The starting design is an antibody Fv modelled against a largely helical face of a DUF7041 domain-containing protein from Arthropoda. Every structure and outcome here is computed, and none comes from an assay.

Target: MKEPSDSSDGKAVSHFEVSRIAVKVPPFWRENPAIWFLQLESQFITNGIVQDSTKYHTVVASVETEILSQVSDIITSPPNNDMYKTLKKRLINIFSDSEERRLKKLLQDA

Starting design: VH: EVQLVQSGAEVKKPGESLRISCKGSGYSFTDDDISWVRQMPGKGLEWMGRIDPGNSGTNYSPSFQGHVTLSADKSISTAYLQWSSLKASDTAIYYCARLDFEPVYTLDSWGQGTLVTVSS VL: DIQMTQSPSSLSASVGDRVTITCRASQSIYLGLNWYQQKPGKAPKLLIYAAFLLHSGVPSRFSGRLSGTDFTLTISSLQPEDFATYYCQQIFSSSGTFGQGTKVEIK

Structure prediction before any mutation:
Amino acid sequence: MKEPSDSSDGKAVSHFEVSRIAVKVPPFWRENPAIWFLQLESQFITNGIVQDSTKYHTVVASVETEILSQVSDIITSPPNNDMYKTLKKRLINIFSDSEERRLKKLLQDA
Amino acid sequence: EVQLVQSGAEVKKPGESLRISCKGSGYSFTDDDISWVRQMPGKGLEWMGRIDPGNSGTNYSPSFQGHVTLSADKSISTAYLQWSSLKASDTAIYYCARLDFEPVYTLDSWGQGTLVTVSS
Amino acid sequence: DIQMTQSPSSLSASVGDRVTITCRASQSIYLGLNWYQQKPGKAPKLLIYAAFLLHSGVPSRFSGRLSGTDFTLTISSLQPEDFATYYCQQIFSSSGTFGQGTKVEIK
């Protein structure tokens, strides 16, 4: 049924499955997570994905375990609201400027 | 509605100290960073730096590192831009803006600007 | 440092004209570019993010495109409220660099 607002959405699994088919998640870009999130969000927009929880679970399902271990507090105890924004901000802050910081640290230590 | 309200215009002399403020409302203040942007008379926009009000973490533009200090008091939802010793070249309008993470790194809400005039 | 070179620095146009403004990045920034509008005496406003996505409430006459390191903002039919200065900003690095601005004036 095309554009069924109610019946095709009967379960969260159905909605998540449609979103997963349409969204091709690239590998997480440790060196520039901000751009990685922009690329992902372009796909959310073009595929009509608007729910915070769907975006959150897409990231959790797509990102490597090593990276998720650095945000395990969010994963094990997600906030009641803004789960995606919270996870996004944390991942960006953990990995942003790491290349710049690494180069600056090498110059200082040399 | 997200609002950023800045302190009023200042007239100062070279060598004086100054702190201007930016009070946020209509959102959780610690959820987003505050960026500061300078606009010199008749000139374009210059990014100065940003502060995370939740942990007071800062990032400065290299052009402003060591010249200004960013701080925040999350208990009153207020960010600050501070000079210990003003120069005449600091004459400008200073904007604060919310650095949103949805979408990433957008300045989606701006304060009204604070005119700082530094002259002998 | 990533430099953003904006052109032209100013232009004159009439209501109804199609206006195109260009920013060039000194290196690849992927889609990491925002566009802002600033009217005299006012704070800037976000127009476009991720090079081509319209911010909420922005009229559809505004559009953005990218090709390599070249980014364009187009106003398909200029309106009286569109006379302003426009800035691009790269967000590829955390130190976000603005272009120098393009002033759009009434002919």

Binder residues carry H: or L: for the heavy or light chain, and target residues have no prefix. Numbering runs sequentially along each chain, not by an antibody scheme.

The heavy chain faces a cluster of lysines. H:D32 and H:D100 form salt bridges with K85, while backbone hydrogen bonds link H:T30 and H:D31 to K89, and H:F101 to K88. In CDR-H3, H:F101, H:V104 and H:Y105 gather around I92, the latter two also reaching A34. The light chain covers W29 and I35 with L:Y30 and L:F92, L38 with L:L31 and L:I91, and I45 with L:L53. This design is the first parent, meaning the best so far, from which each round starts.

## Round 1: Swaps in both chains

As far as predicted binding goes, H:T30I+H:P103L+L:G32P is severely detrimental. In the parent, H:T30 bonds to K89, H:P103 grazes E41, and L:G32 lies just against I35 and L38. The variant cannot be placed reliably on the target, and no single swap can be blamed.

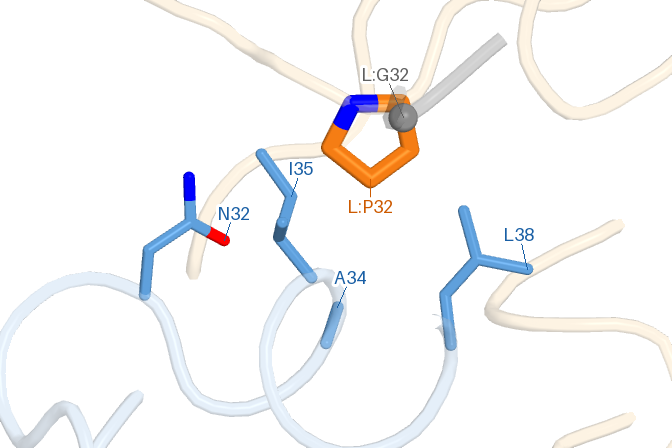
L:G32P near N32, A34, I35 and L38, with the old residue gray, the new one orange and target residues blue. Only one of the repeated predictions is pictured each time, with dashes for its possible hydrogen bonds; the text follows the consensus of the predictions, so the two can differ.

## Round 2: Methionine in CDR-L1

In the L:G32M variant, the modelled hold on the target is much weaker. Glycine only brushes I35 and L38, yet methionine alone leaves no dependable binding mode. Probably there is little room for a side chain here, or the loop needs glycine's backbone freedom.

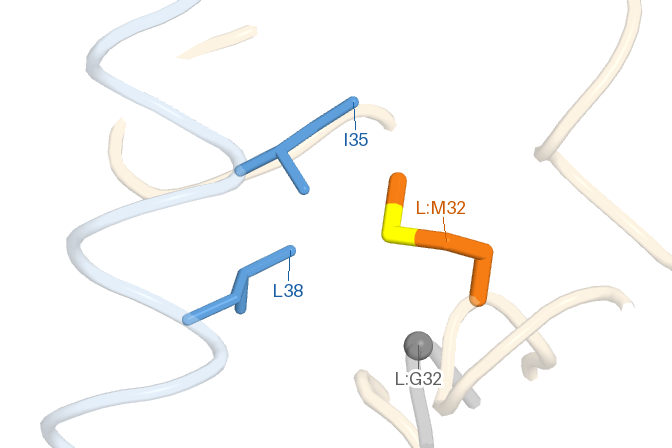
L:G32M beside I35 and L38.

## Round 3: A hydroxyl in CDR-H3

H:F101Y yields a binder predicted to grip more firmly than the parent. Tyrosine keeps the ring against K89 and I92, retains the backbone bond to K88, and adds a hydrogen bond to N93. Finding a polar partner without sacrificing packing likely explains the gain. This variant becomes the parent.

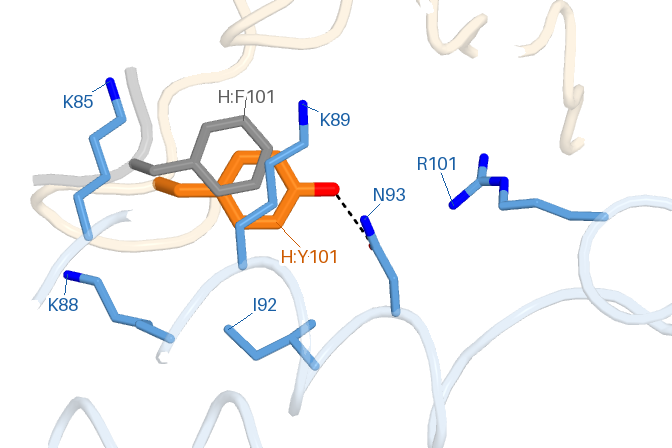
H:F101Y among K85, K88, K89, I92 and N93.

## Round 4: Resizing CDR-H3 and CDR-L1 side chains

With H:Y101F+H:V104L+L:L31A, predicted affinity falls sharply. The parent's H:Y101 bonds to N93, H:V104 nestles against A34, L38 and I92, and L:L31 covers L38 and Q39. The variant has no trustworthy placement. Since the starting design docks with phenylalanine, losing the hydroxyl seems insufficient to explain this, which casts suspicion on the swaps around L38.

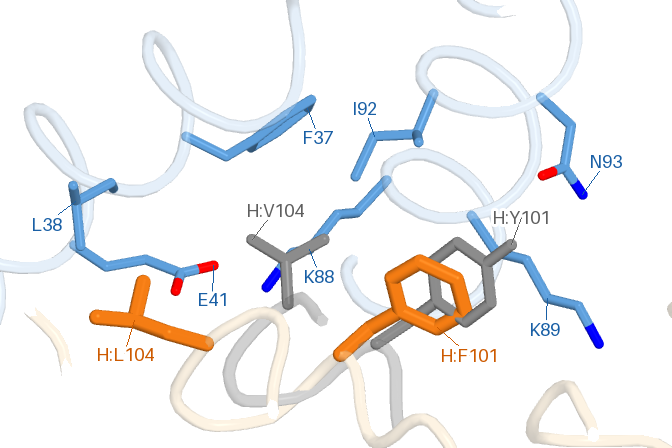
H:Y101F+H:V104L with L38, E41, K88, K89, I92 and N93.

## Round 5: Serine in CDR-H1

For computed binding, H:D31S is about neutral. Serine makes the same backbone hydrogen bond to K89 as aspartate, suggesting that this particular negative charge contributes little despite the nearby lysines. The parent stays.

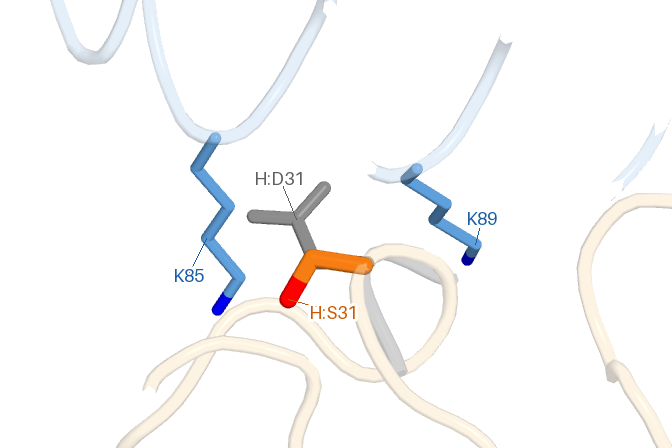
H:D31S near K85 and K89.

## Round 6: Leucine, glycine and serine

In the H:V104L+L:L31G+L:F92S variant, the predicted hold is far weaker. H:L104 retains L38, gives up A34 and I92, and picks up E41 and a backbone bond to K88. L:G31 merely skims L38, where leucine covered L38 and Q39. L:S92 keeps only a trace of contact with N32, losing the backbone bond there and the ring's packing against W29 and I35.

The Fv also shifts: H:R50 bonds to N93 and L:I29 meets I35, while L:L53 leaves I45. These new contacts apparently cannot repay the lost hydrophobic burial.

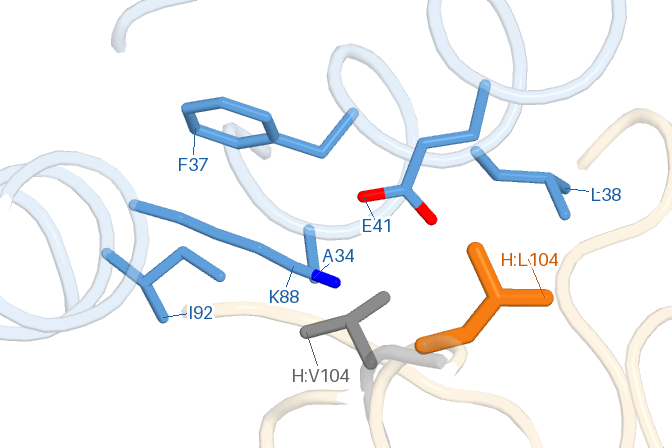
H:V104L amid A34, F37, L38, E41, K88 and I92.

## Round 7: Neighbours in CDR-H2

H:S56A+H:G57V yields a binder expected to grip about as firmly as the parent. Neither position engages the target consistently before or after, so the added nonpolar bulk presumably has nothing to rest against. The swaps are not kept.

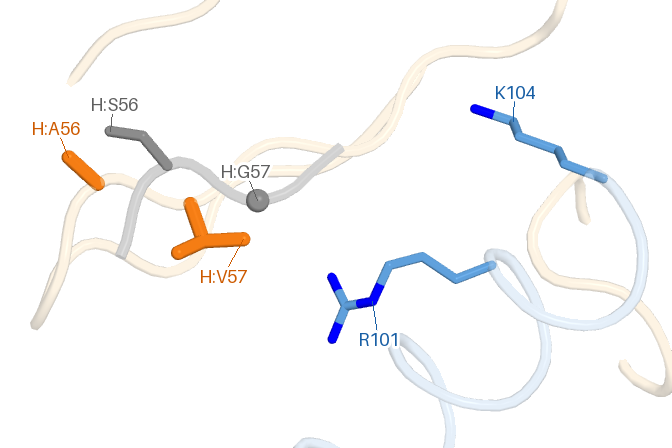
H:S56A+H:G57V with the target's R101 and K104.

## Round 8: Leucines and a charge reversal

With H:N55L+H:E102K+L:F92L, modelled affinity drops steeply. In the parent, H:N55 has no lasting contact, H:E102 sits at the fringe of K55, Y84, K85 and K88, and L:F92 lies against W29, N32 and I35. No convincing complex emerges for the variant. Putting lysine among lysines could be repulsive, and leucine lacks the broad aromatic face, but these effects cannot be separated.

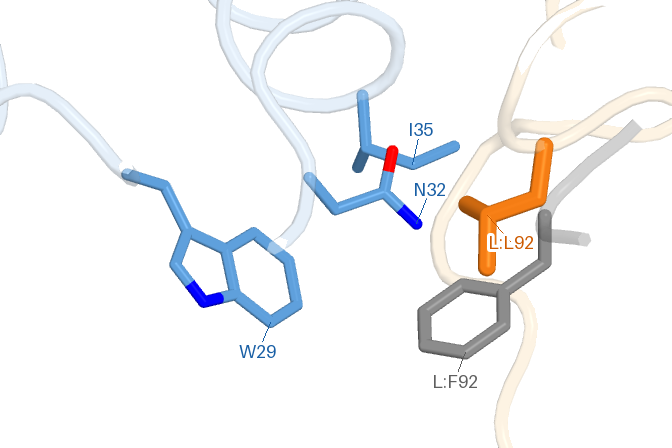
L:F92L laid onto the parent's pose, beside W29, N32 and I35.

## Round 9: Polar residues in the light chain

For predicted binding, L:Y30H+L:F52E+L:L53R is beneficial. Histidine takes over tyrosine's place against W29 and I35. In CDR-L2, arginine preserves leucine's contact with I45, plausibly through its aliphatic stem, while glutamate loses phenylalanine's faint touch on S42. L:I91 also eases away from L38. The contacts do not explain the gain, and all three swaps pass together into the new parent.

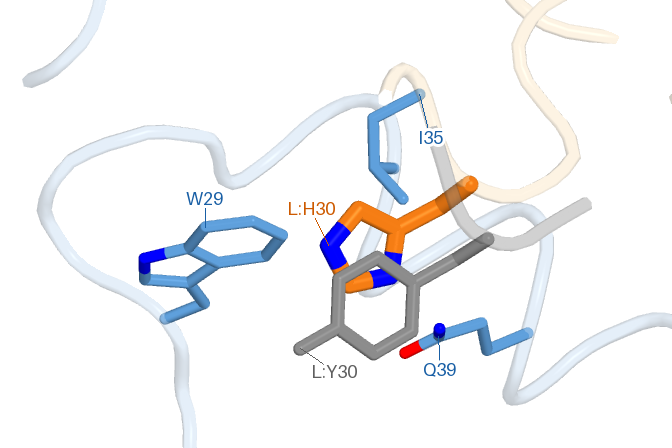
L:Y30H beside W29, I35 and Q39.

## Round 10: Glutamine and tyrosine

In the H:D31Q+L:F92Y variant, the computed hold is stronger. H:Q31 keeps the backbone bond to K89 and now rests against D82 and hydrogen-bonds to it. A longer, neutral amide suits that carboxylate better than another acid would. L:Y92 preserves the ring contacts with W29, N32 and I35 and the backbone bond to N32. The D82 contact is suggestive, but neither swap is tested alone. Both are carried forward.

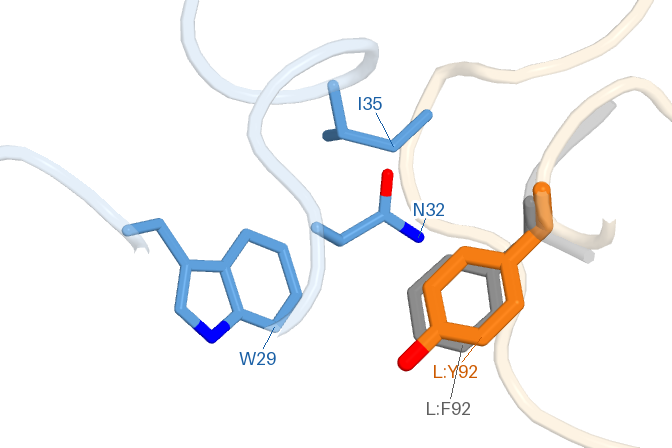
L:F92Y with W29, N32 and I35.

## Round 11: Isoleucine in CDR-H3

H:D100I yields a binder predicted to grip far less firmly than the parent. Aspartate forms a salt bridge with K85, and with isoleucine the Fv finds no reliable seat. A branched hydrocarbon cannot compensate the lysine's charge, so this lone swap argues that the ion pair is an anchor.

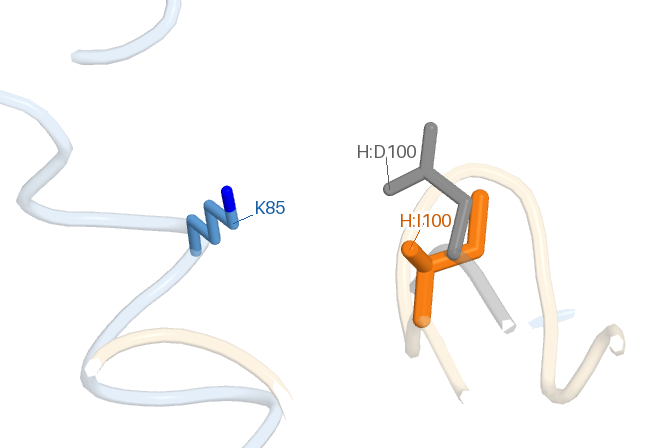
H:D100I next to K85.

## Round 12: The CDR-H3 acids and CDR-L3

With H:D100Q+H:E102Y+L:I91V, expected affinity falls a long way. In this parent H:E102 forms a salt bridge with K55, alongside H:D100 with K85, whereas L:I91 only grazes I35 and L38. The variant's placement is uncertain. Losing the acids is the likeliest cause, consistent with round 11, though the shares are unknown.

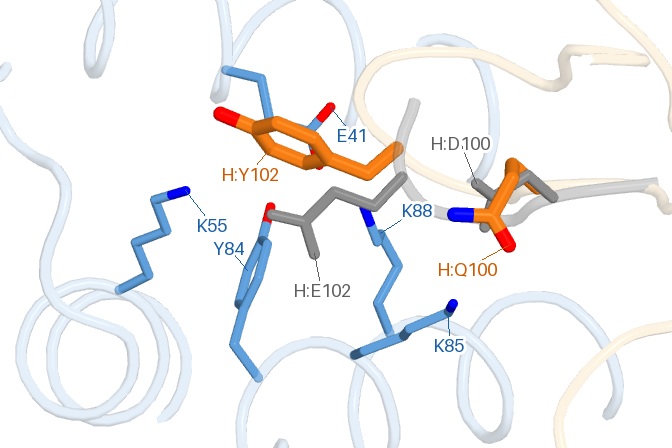
H:D100Q+H:E102Y laid onto the parent's pose, near E41, K55, Y84, K85 and K88.

## Round 13: Tyrosine in CDR-L1

As far as modelled binding goes, L:G32Y is strongly detrimental. Glycine still sits lightly against I35 and L38, and tyrosine leaves no well-defined complex. This matches methionine and the proline-containing variant, again suggesting a tight space or a backbone shape that needs glycine.

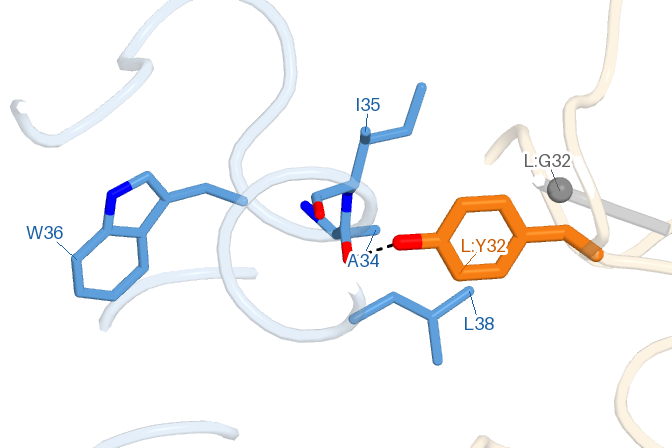
L:G32Y near A34, I35, W36 and L38.

## Round 14: Valine in CDR-H3

In the H:Y101V variant, the predicted hold is much weaker. Valine retains the backbone bond to K88 and the contact with K89, and also meets K85, but it no longer reaches I92 or N93. The order of tyrosine, phenylalanine and valine makes sense if the ring supplies reach and packing and the hydroxyl adds a bond at its tip.

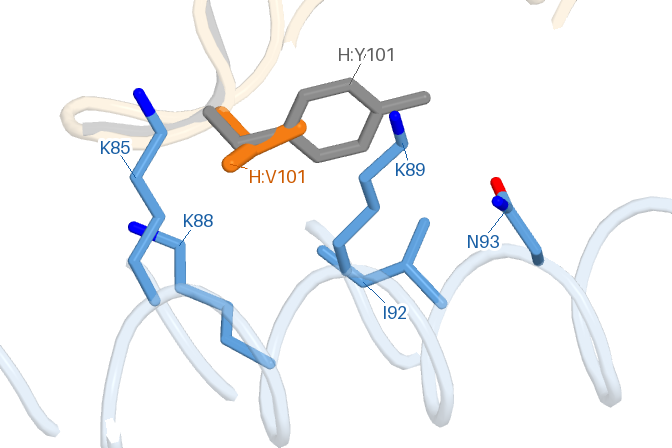
H:Y101V among K85, K88, K89, I92 and N93.

## Round 15: Aspartates and a tyrosine

H:E102D+H:Y105D+L:L31Y yields a binder expected to grip far less firmly. The parent pairs H:E102 with K55, H:Y105 with A34 and I92, and L:L31 with L38 and Q39. The variant cannot be positioned with confidence. The shorter acid might miss K55, a carboxylate suits A34 and I92 poorly, and tyrosine could crowd L38, but each is conjecture.

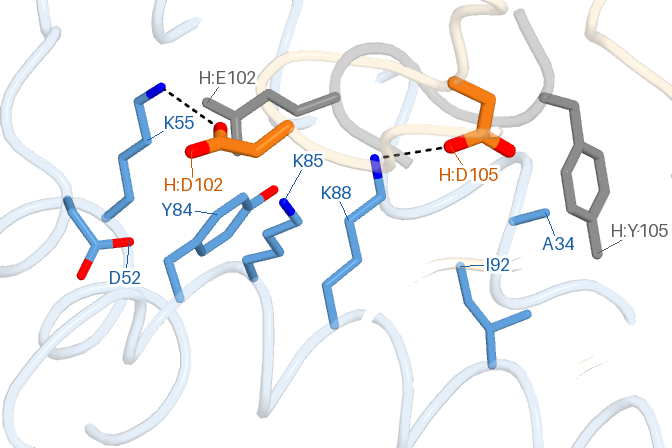
H:E102D+H:Y105D with A34, K55, K85, K88 and I92.

## The resulting design

The best design is the round 10 variant, carrying H:D31Q+H:F101Y+L:Y30H+L:F52E+L:L53R+L:F92Y. It is predicted to bind far better than the start, and its interface is modelled with confidence.

Final design: VH: EVQLVQSGAEVKKPGESLRISCKGSGYSFTQDDISWVRQMPGKGLEWMGRIDPGNSGTNYSPSFQGHVTLSADKSISTAYLQWSSLKASDTAIYYCARLDYEPVYTLDSWGQGTLVTVSS VL: DIQMTQSPSSLSASVGDRVTITCRASQSIHLGLNWYQQKPGKAPKLLIYAAERLHSGVPSRFSGRLSGTDFTLTISSLQPEDFATYYCQQIYSSSGTFGQGTKVEIK

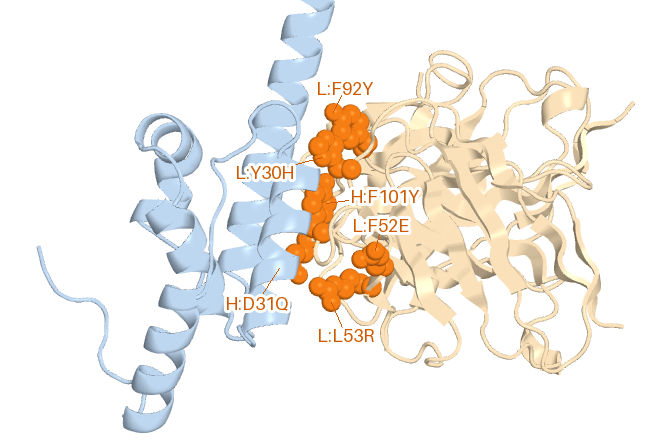
The whole final complex, with the target pale blue, the binder pale orange and side chains that differ from the start as orange spheres.

## What this target wants

The predictions favor acids facing the target's lysines: H:D32 and H:D100 at K85, H:D33 and H:D52 at K89, and H:E102 at K55. Of these, only H:D100 is tested alone. They also favor tyrosine at H:101, spanning K89 and I92 to reach N93.

Across the nonpolar patch, the preferred design keeps H:V104, H:Y105 and L:L31 over A34, L38 and I92, rings at L:30 and L:92 against W29 and I35, and glycine at L:32. There is more latitude at H:31, where glutamine can reach D82, at L:52 and L:53, which accept charged residues, and at H:56 and H:57.

The models argue most directly against bulk at L:32, a hydrophobe replacing H:D100, and a short side chain at H:101. On the weaker evidence of combined swaps, they also discourage changing H:E102, resizing H:V104 and L:L31, or removing the rings at H:105 and L:92.